Nanobody variants against a MerR family regulator

The target was a MerR family transcriptional regulator from Acidobacteriota: MPLTVTNLARACGLSRSTVLYYESMGLLKAARRGTGNYRVYGERDLQRLRQVCLYRGAGLKLGDIRSILDRPLSDAAGVLERRLVELSGEIERLRDHQRAIARLLKKTDQLRRLPMVTKEKWVEIMKAAGFSAEDMHRWHAEFEKSAPQEHQEFLEFLHIPAEEVRSIRERSR

The starting nanobody, numbered sequentially along the chain, was: QLQLVESGGGLVQAGGSMRLSCAASRNVYSFLVGWHRQAPGKQRELVAKIFFNYIGYADSVKGRFTISRDNTKNTVYLQMNSLKVEDTAVYYCAAVSFRAAERYWGQGTQVTVSS

Predicted starting complex, target first:
Amino acid sequence: MPLTVTNLARACGLSRSTVLYYESMGLLKAARRGTGNYRVYGERDLQRLRQVCLYRGAGLKLGDIRSILDRPLSDAAGVLERRLVELSGEIERLRDHQRAIARLLKKTDQLRRLPMVTKEKWVEIMKAAGFSAEDMHRWHAEFEKSAPQEHQEFLEFLHIPAEEVRSIRERSR
Amino acid sequence: QLQLVESGGGLVQAGGSMRLSCAASRNVYSFLVGWHRQAPGKQRELVAKIFFNYIGYADSVKGRFTISRDNTKNTVYLQMNSLKVEDTAVYYCAAVSFRAAERYWGQGTQVTVSS
Repeated sequence: MPLTVTNLARACGLSRSTVLYYESMGLLKAARRGTGNYRVYGERDLQRLRQVCLYRGAGLKLGDIRSILDRPLSDAAGVLERRLVELSGEIERLRDHQRAIARLLKKTDQLRRLPMVTKEKWVEIMKAAGFSAEDMHRWHAEFEKSAPQEHQEFLEFLHIPAEEVRSIRERSR
Repeated sequence: QLQLVESGGGLVQAGGSMRLSCAASRNVYSFLVGWHRQAPGKQRELVAKIFFNYIGYADSVKGRFTISRDNTKNTVYLQMNSLKVEDTAVYYCAAVSFRAAERYWGQGTQVTVSS
């Protein structure tokens, strides 16, 4: 069924200008022209645009999306893996920024007003729930065994320095 | 937000059995979940715990109580066997979330063991 730019954009929750931008970037094939010189798209164009939106929602750059849209999924895995590594690096940089701001706020005694979770707060919560120091050690061991990357992320969420994070994880193995 | 609702309490004779349920509003596999009890005039105590694949018990209930989890129903159970009058208490389900760094309690369910 033929689709106008407006119909295509509405189907994907995009503006007309975004769809036209994607066409200019090679993410959609150049449209056929119908009566009155309107752009005409088909079902394959809709499916392709939906795939673009899926990859955009996952945080891929348009150039990377273009490189994988016409390729088998097996060829796309390398692009997806590279993007995952890049995202991990971005997260670490943002955590570094958070740690730096927290240190500055400690000098002004304003850190207590923020809804921040610290190592000390976590220990307080565990003790108040009746868990012993041995329970906390066991919990770290189980966490590392079950979900090592999430354990890393949790320790970083507590603003624990990288060296101490490595030590905790080594003791949890 | 996590909501916990206990059920299954009531009156039971000494030597009897009872199963408590703690229905959670979402999956609690990664939470530190515990059953606590508070007898009149005493401090609340943790009697059974489960987190990930680890299960632990207080000495006073070991061998008589069994904690288990059904992740498909988001429910944690406490099977209590060979009940004693000393087990009379309000039983509370509690969960600790590492993601939210918060502790959640249920409203409690009364267990009364008569001689």

Nothing was measured; all structures and outcomes were computed predictions.

In step 1, grafting F98E+R99N onto the starting design greatly loosened its predicted grip. In CDR3, Phe98 had nestled among the target's Trp122, Trp139, Phe143 and Phe154, while Arg99 only grazed the target. The variant could not be placed reliably. A carboxylate probably suited that aromatic pocket poorly, though the swaps were not separated.

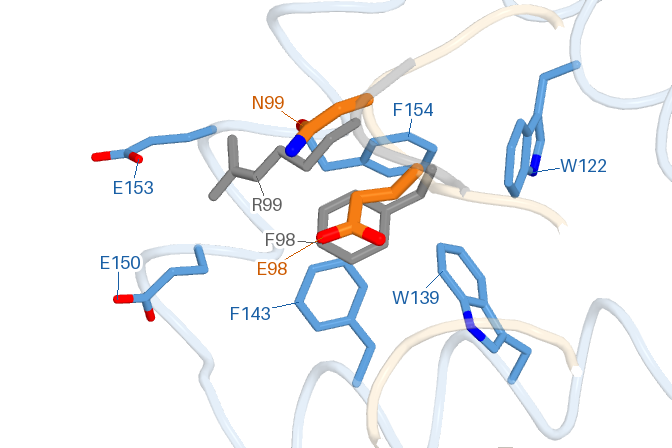
F98E+R99N, with old side chains gray, new ones orange, and target Trp122, Trp139, Phe143, Glu150, Glu153 and Phe154 blue. In every panel, a dashed line is a polar contact in that particular model; only those that persist from model to model count as bonds in the text.

As for S97W in step 2, the binder ended up with worse predicted binding than the start. Both serine and tryptophan at this CDR3 position merely brushed target Trp122, so the contacts did not explain the loss.

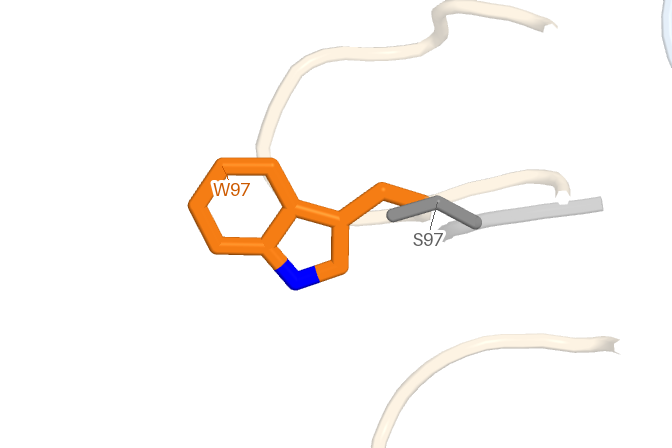
The S97W swap.

Carrying L32P in step 3, the binder improved in predicted binding and became the current lead. Leu32 in CDR1 had rested against target Trp122, Met126, Phe131 and Trp139, and proline kept all but Trp122. Elsewhere, the backbone of binder Ser30 gained a hydrogen bond to target Trp139, binder His36 gained one to the backbone of target Ala129, and binder Val96 reached target Met126. The compact, rigid ring may have let the surfaces settle closer.

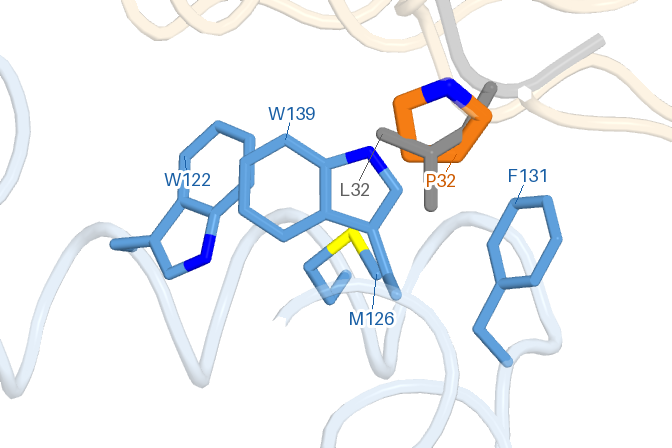
L32P with target Trp122, Met126, Phe131 and Trp139.

Step 4 examined N53E, which diminished predicted binding relative to the current lead. Either residue at this CDR2 position only skimmed target Glu142, but glutamate may have been repelled by the like charge. Binder Phe51 gained contact with target Asp135, while binder His36 lost its hydrogen bond.

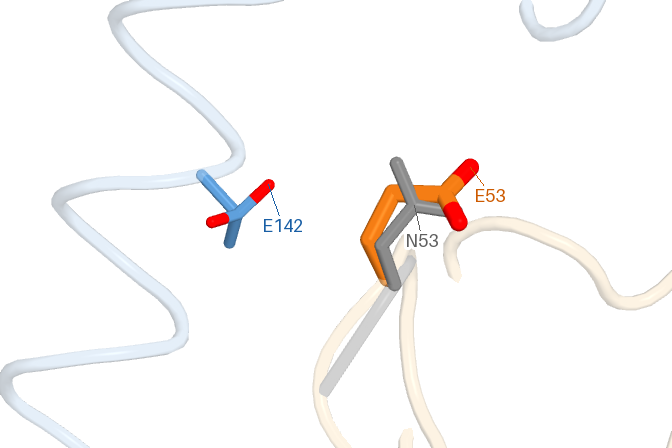
N53E near target Glu142, with the old binder laid onto the new pose.

Adding Y29F+V33L to the current lead in step 5 weakened its modelled hold. Before and after, binder positions 29 and 33 made only glancing contact with target Ser146 and Phe131, respectively. Binder Arg103 picked up target Ile125, but binder Val96 lost target Trp122, a possible cost that could not be assigned to either swap.

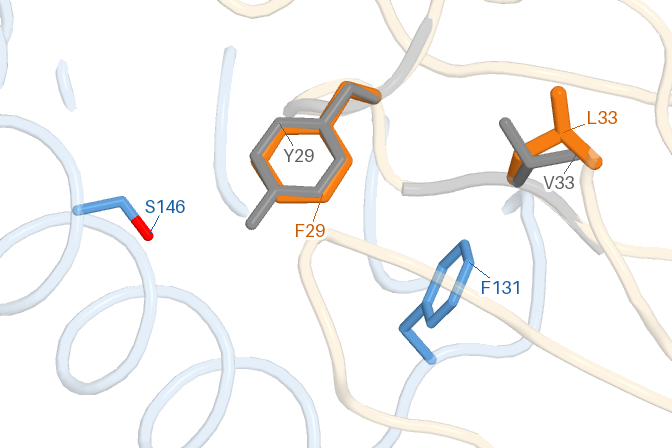
Y29F+V33L with target Phe131 and Ser146.

With F98Y+A100E in step 6, the binder was predicted to bind better, and it became the current lead. Tyr98 kept the ring contacts with target Trp122, Trp139, Phe143 and Phe154 and added a hydrogen bond to target Glu150. Binder position 100 had no lasting contact as alanine or glutamate. The new hydroxyl offered a plausible explanation, but neither swap was tested alone.

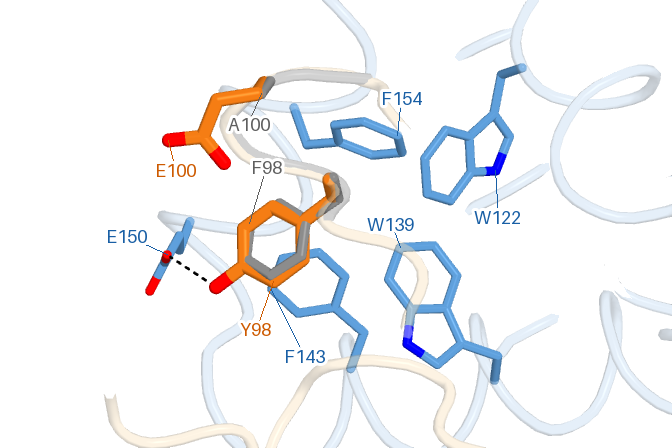
F98Y+A100E with target Trp122, Trp139, Phe143, Glu150 and Phe154.

Carrying P32V+K49Y in step 7, the binder was severely impaired in predicted binding. Pro32 had sat against target Met126, Phe131 and Trp139, while Lys49 in CDR2 had lain along target Phe131 and formed a salt bridge with target Asp135. No dependable complex emerged for the variant. Losing the charge pair, the proline's rigidity or both could have been responsible.

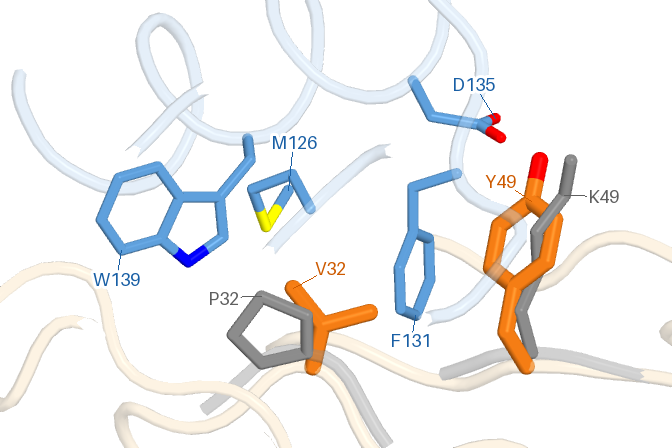
P32V+K49Y laid onto the earlier pose, with target Met126, Phe131, Asp135 and Trp139.

Step 8 tested Y54L+Y98F, and computed binding fell sharply. Binder Tyr54 had leaned on target Arg138, and binder Tyr98 had hydrogen-bonded to target Glu150; the variant's placement was too uncertain to read new contacts. Since earlier designs had docked with Phe98, losing the aromatic ring beside the arginine may have contributed, although that swap was not isolated.

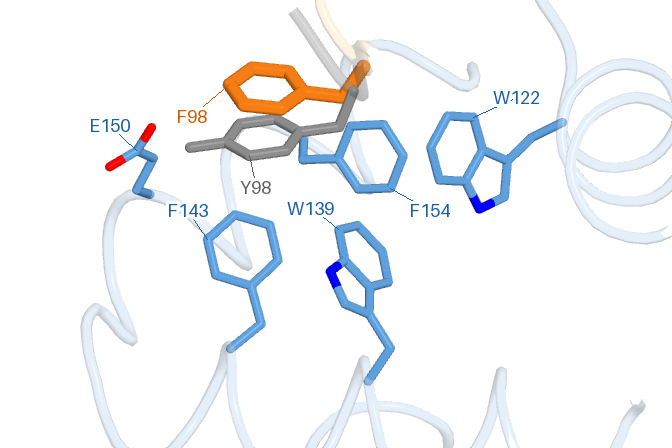
Y98F laid onto the earlier pose, with target Trp122, Trp139, Phe143, Glu150 and Phe154.

In step 9, grafting V33I+Y98I onto the current lead greatly loosened its predicted grip. Ile98 still met the target's aromatic pocket but could not hydrogen-bond to target Glu150. Ile33, like valine, scarcely reached target Phe131, and binder Ala101 gained contact with target Trp122. The missing ring and hydroxyl were one possible cause.

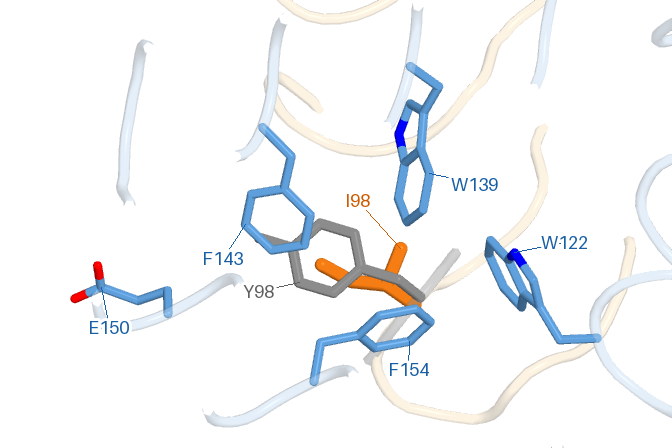
Y98I from the paired swap, with target Trp122, Trp139, Phe143, Glu150 and Phe154.

As for Y98I alone in step 10, the binder ended up with worse modelled binding than the current lead. The pocket contacts persisted, but the hydrogen bond to target Glu150 disappeared, as did that from binder His36 to target Ala129. A branched aliphatic side chain seemed a poor substitute for tyrosine among aromatic rings. The loss was smaller than in step 9, suggesting that V33I had added harm there.

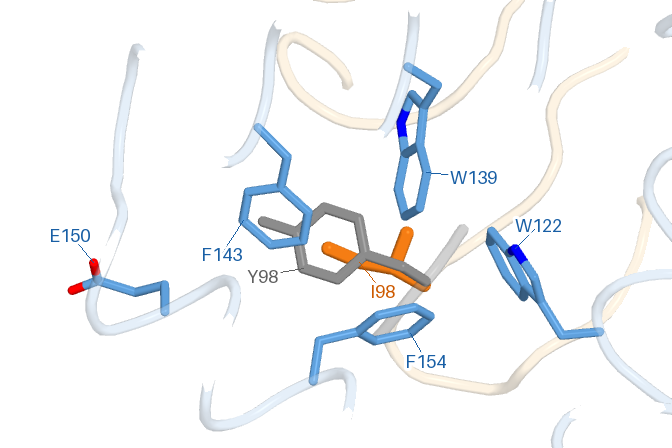
Y98I with target Trp122, Trp139, Phe143, Glu150 and Phe154.

Carrying F51W+R103W in step 11, the binder fell behind the current lead in predicted binding. Trp51 in CDR2 kept phenylalanine's contacts with target Phe131, Arg138 and Trp139 and extended to Asp135 and Glu142, while binder Lys49 lost touch with target Phe131. Trp103 in CDR3 covered target Ile125, Ala128 and Ala129 but lacked arginine's hydrogen bond to the Ala128 backbone. The bulkier rings touched more of the target, perhaps at the expense of fit.

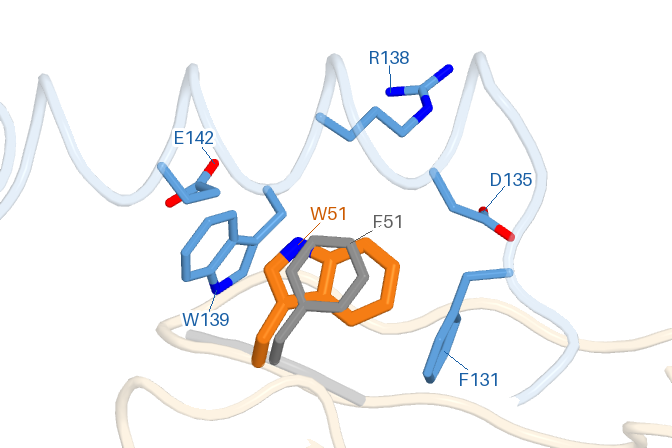
F51W with target Phe131, Asp135, Arg138, Trp139 and Glu142.

Step 12 examined F52Q+V96T, which greatly diminished expected binding. Phe52 in CDR2 had spanned target Trp139, Glu142, Phe143 and Ser146; glutamine kept only Trp139 and Phe143, hydrogen-bonding to the former. Val96 in CDR3 had pressed against target Trp122, Ile125 and Met126, whereas threonine just grazed Ile125 and Ala129. The binder shifted, forming some new contacts but losing the hydrogen bonds from its Ser30 and His36. Polar groups probably suited these largely hydrophobic sites poorly.

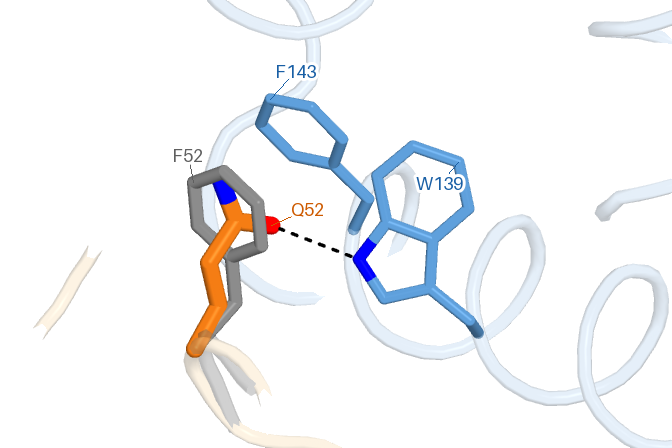
F52Q with target Trp139 and Phe143, the old binder laid onto the new pose.

Putting K49G+S97W into the current lead in step 13 greatly weakened its predicted hold. No trustworthy binding arrangement was found. Glycine removed the side chain that had paired with target Asp135 and lain against target Phe131, while Ser97 had only brushed target Trp122. S97W had already been unfavorable in step 2, so both swaps may have contributed.

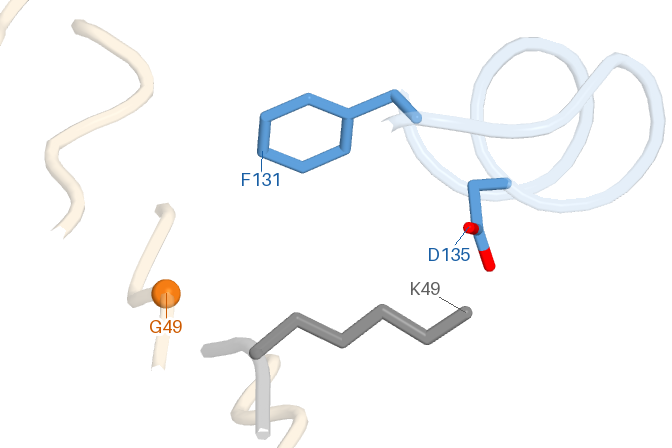
K49G with target Phe131 and Asp135.

With P32F in step 14, the binder was predicted to bind far worse. Phenylalanine kept proline's contacts with target Met126, Phe131 and Trp139 and added Trp122, while binder Phe51 reached target Asp135. Those gains did not explain the drop. Taken with leucine's poorer showing, it suggested that this site preferred proline's small size or backbone constraint to a longer reach.

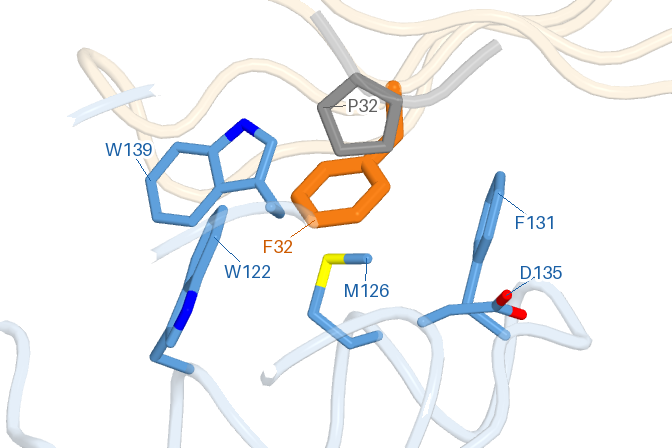
P32F with target Trp122, Met126, Phe131, Asp135 and Trp139.

Carrying S30G+R103V in step 15, the binder improved in computed binding and became the current lead. Gly30 in CDR1 preserved the backbone hydrogen bond to target Trp139, which needed no side chain. Val103 gave up arginine's contacts with target Ala128 and Ala129, including the hydrogen bond, and settled against target Ile125. That hydrophobic pairing or glycine's backbone freedom might have helped; their shares were unresolved.

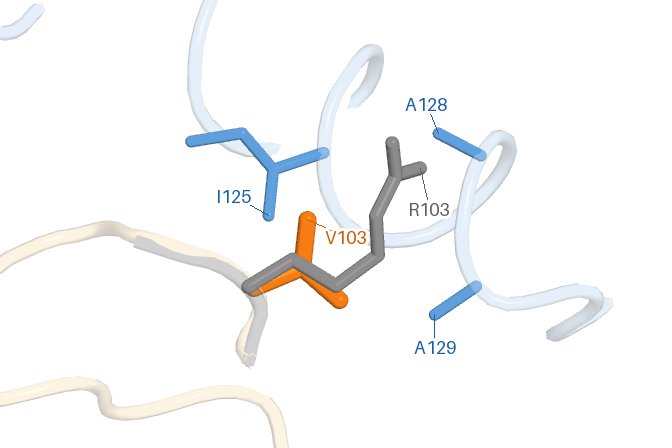
R103V with target Ile125, Ala128 and Ala129.

Step 16 tested S97I, and predicted binding was diminished. Serine's faint contact with target Trp122 gave way to no persistent contact, while binder Val103 gained target Ala129. The contacts gave no clear reason, but as with tryptophan, extra bulk may have disturbed CDR3.

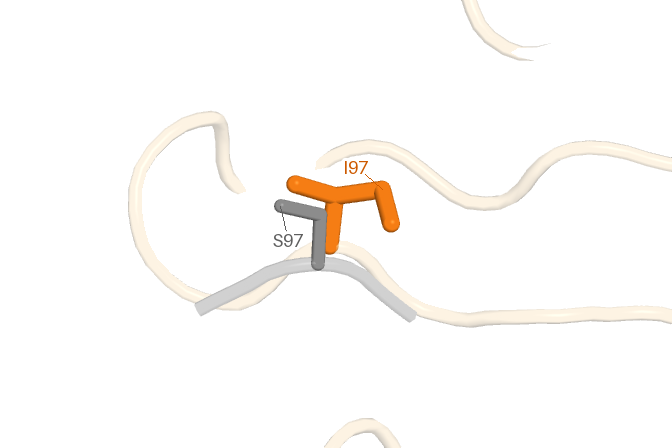
The S97I swap.

The best design came from step 15 and carried S30G+L32P+F98Y+A100E+R103V. It was predicted to bind far better than the start, with a confidently modelled interface, and its sequence was: QLQLVESGGGLVQAGGSMRLSCAASRNVYGFPVGWHRQAPGKQRELVAKIFFNYIGYADSVKGRFTISRDNTKNTVYLQMNSLKVEDTAVYYCAAVSYREAEVYWGQGTQVTVSS

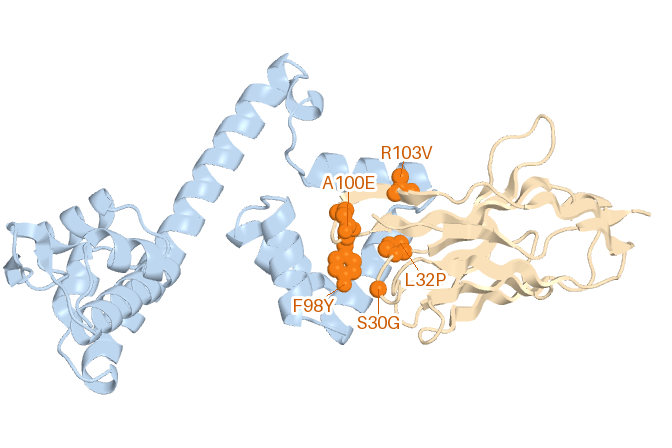
The final complex, with the target pale blue, the binder pale orange and side chains differing from the start as orange spheres.

Overall, the predictions favored an aromatic residue at binder position 98, set among target Trp122, Trp139, Phe143 and Phe154. The best design had tyrosine there, although in its final model target Glu150 formed a salt bridge with binder Arg99 and the tyrosine's hydrogen bond was not seen. Compact nonpolar residues suited the target's hydrophobic stretch from Trp122 to Phe131, met by binder Pro32, Val96 and Val103. The binder's aromatic Phe51, Phe52 and Tyr54 lined the target helix around Arg138, Trp139 and Glu142. Polar anchors ran from binder Lys49 to target Asp135, from the binder's Gly30 backbone to target Trp139, and from binder His36 to the target's Ala129 backbone.

Single swaps argued against bulk at binder positions 32 and 97, glutamate at 53 and isoleucine at 98. With less certainty, paired swaps argued against a charge at 98, polar residues at 52 and 96, larger residues at 33 and 51, and removal of Lys49 or Tyr54. Reaching more target residues did not by itself bring better predicted binding.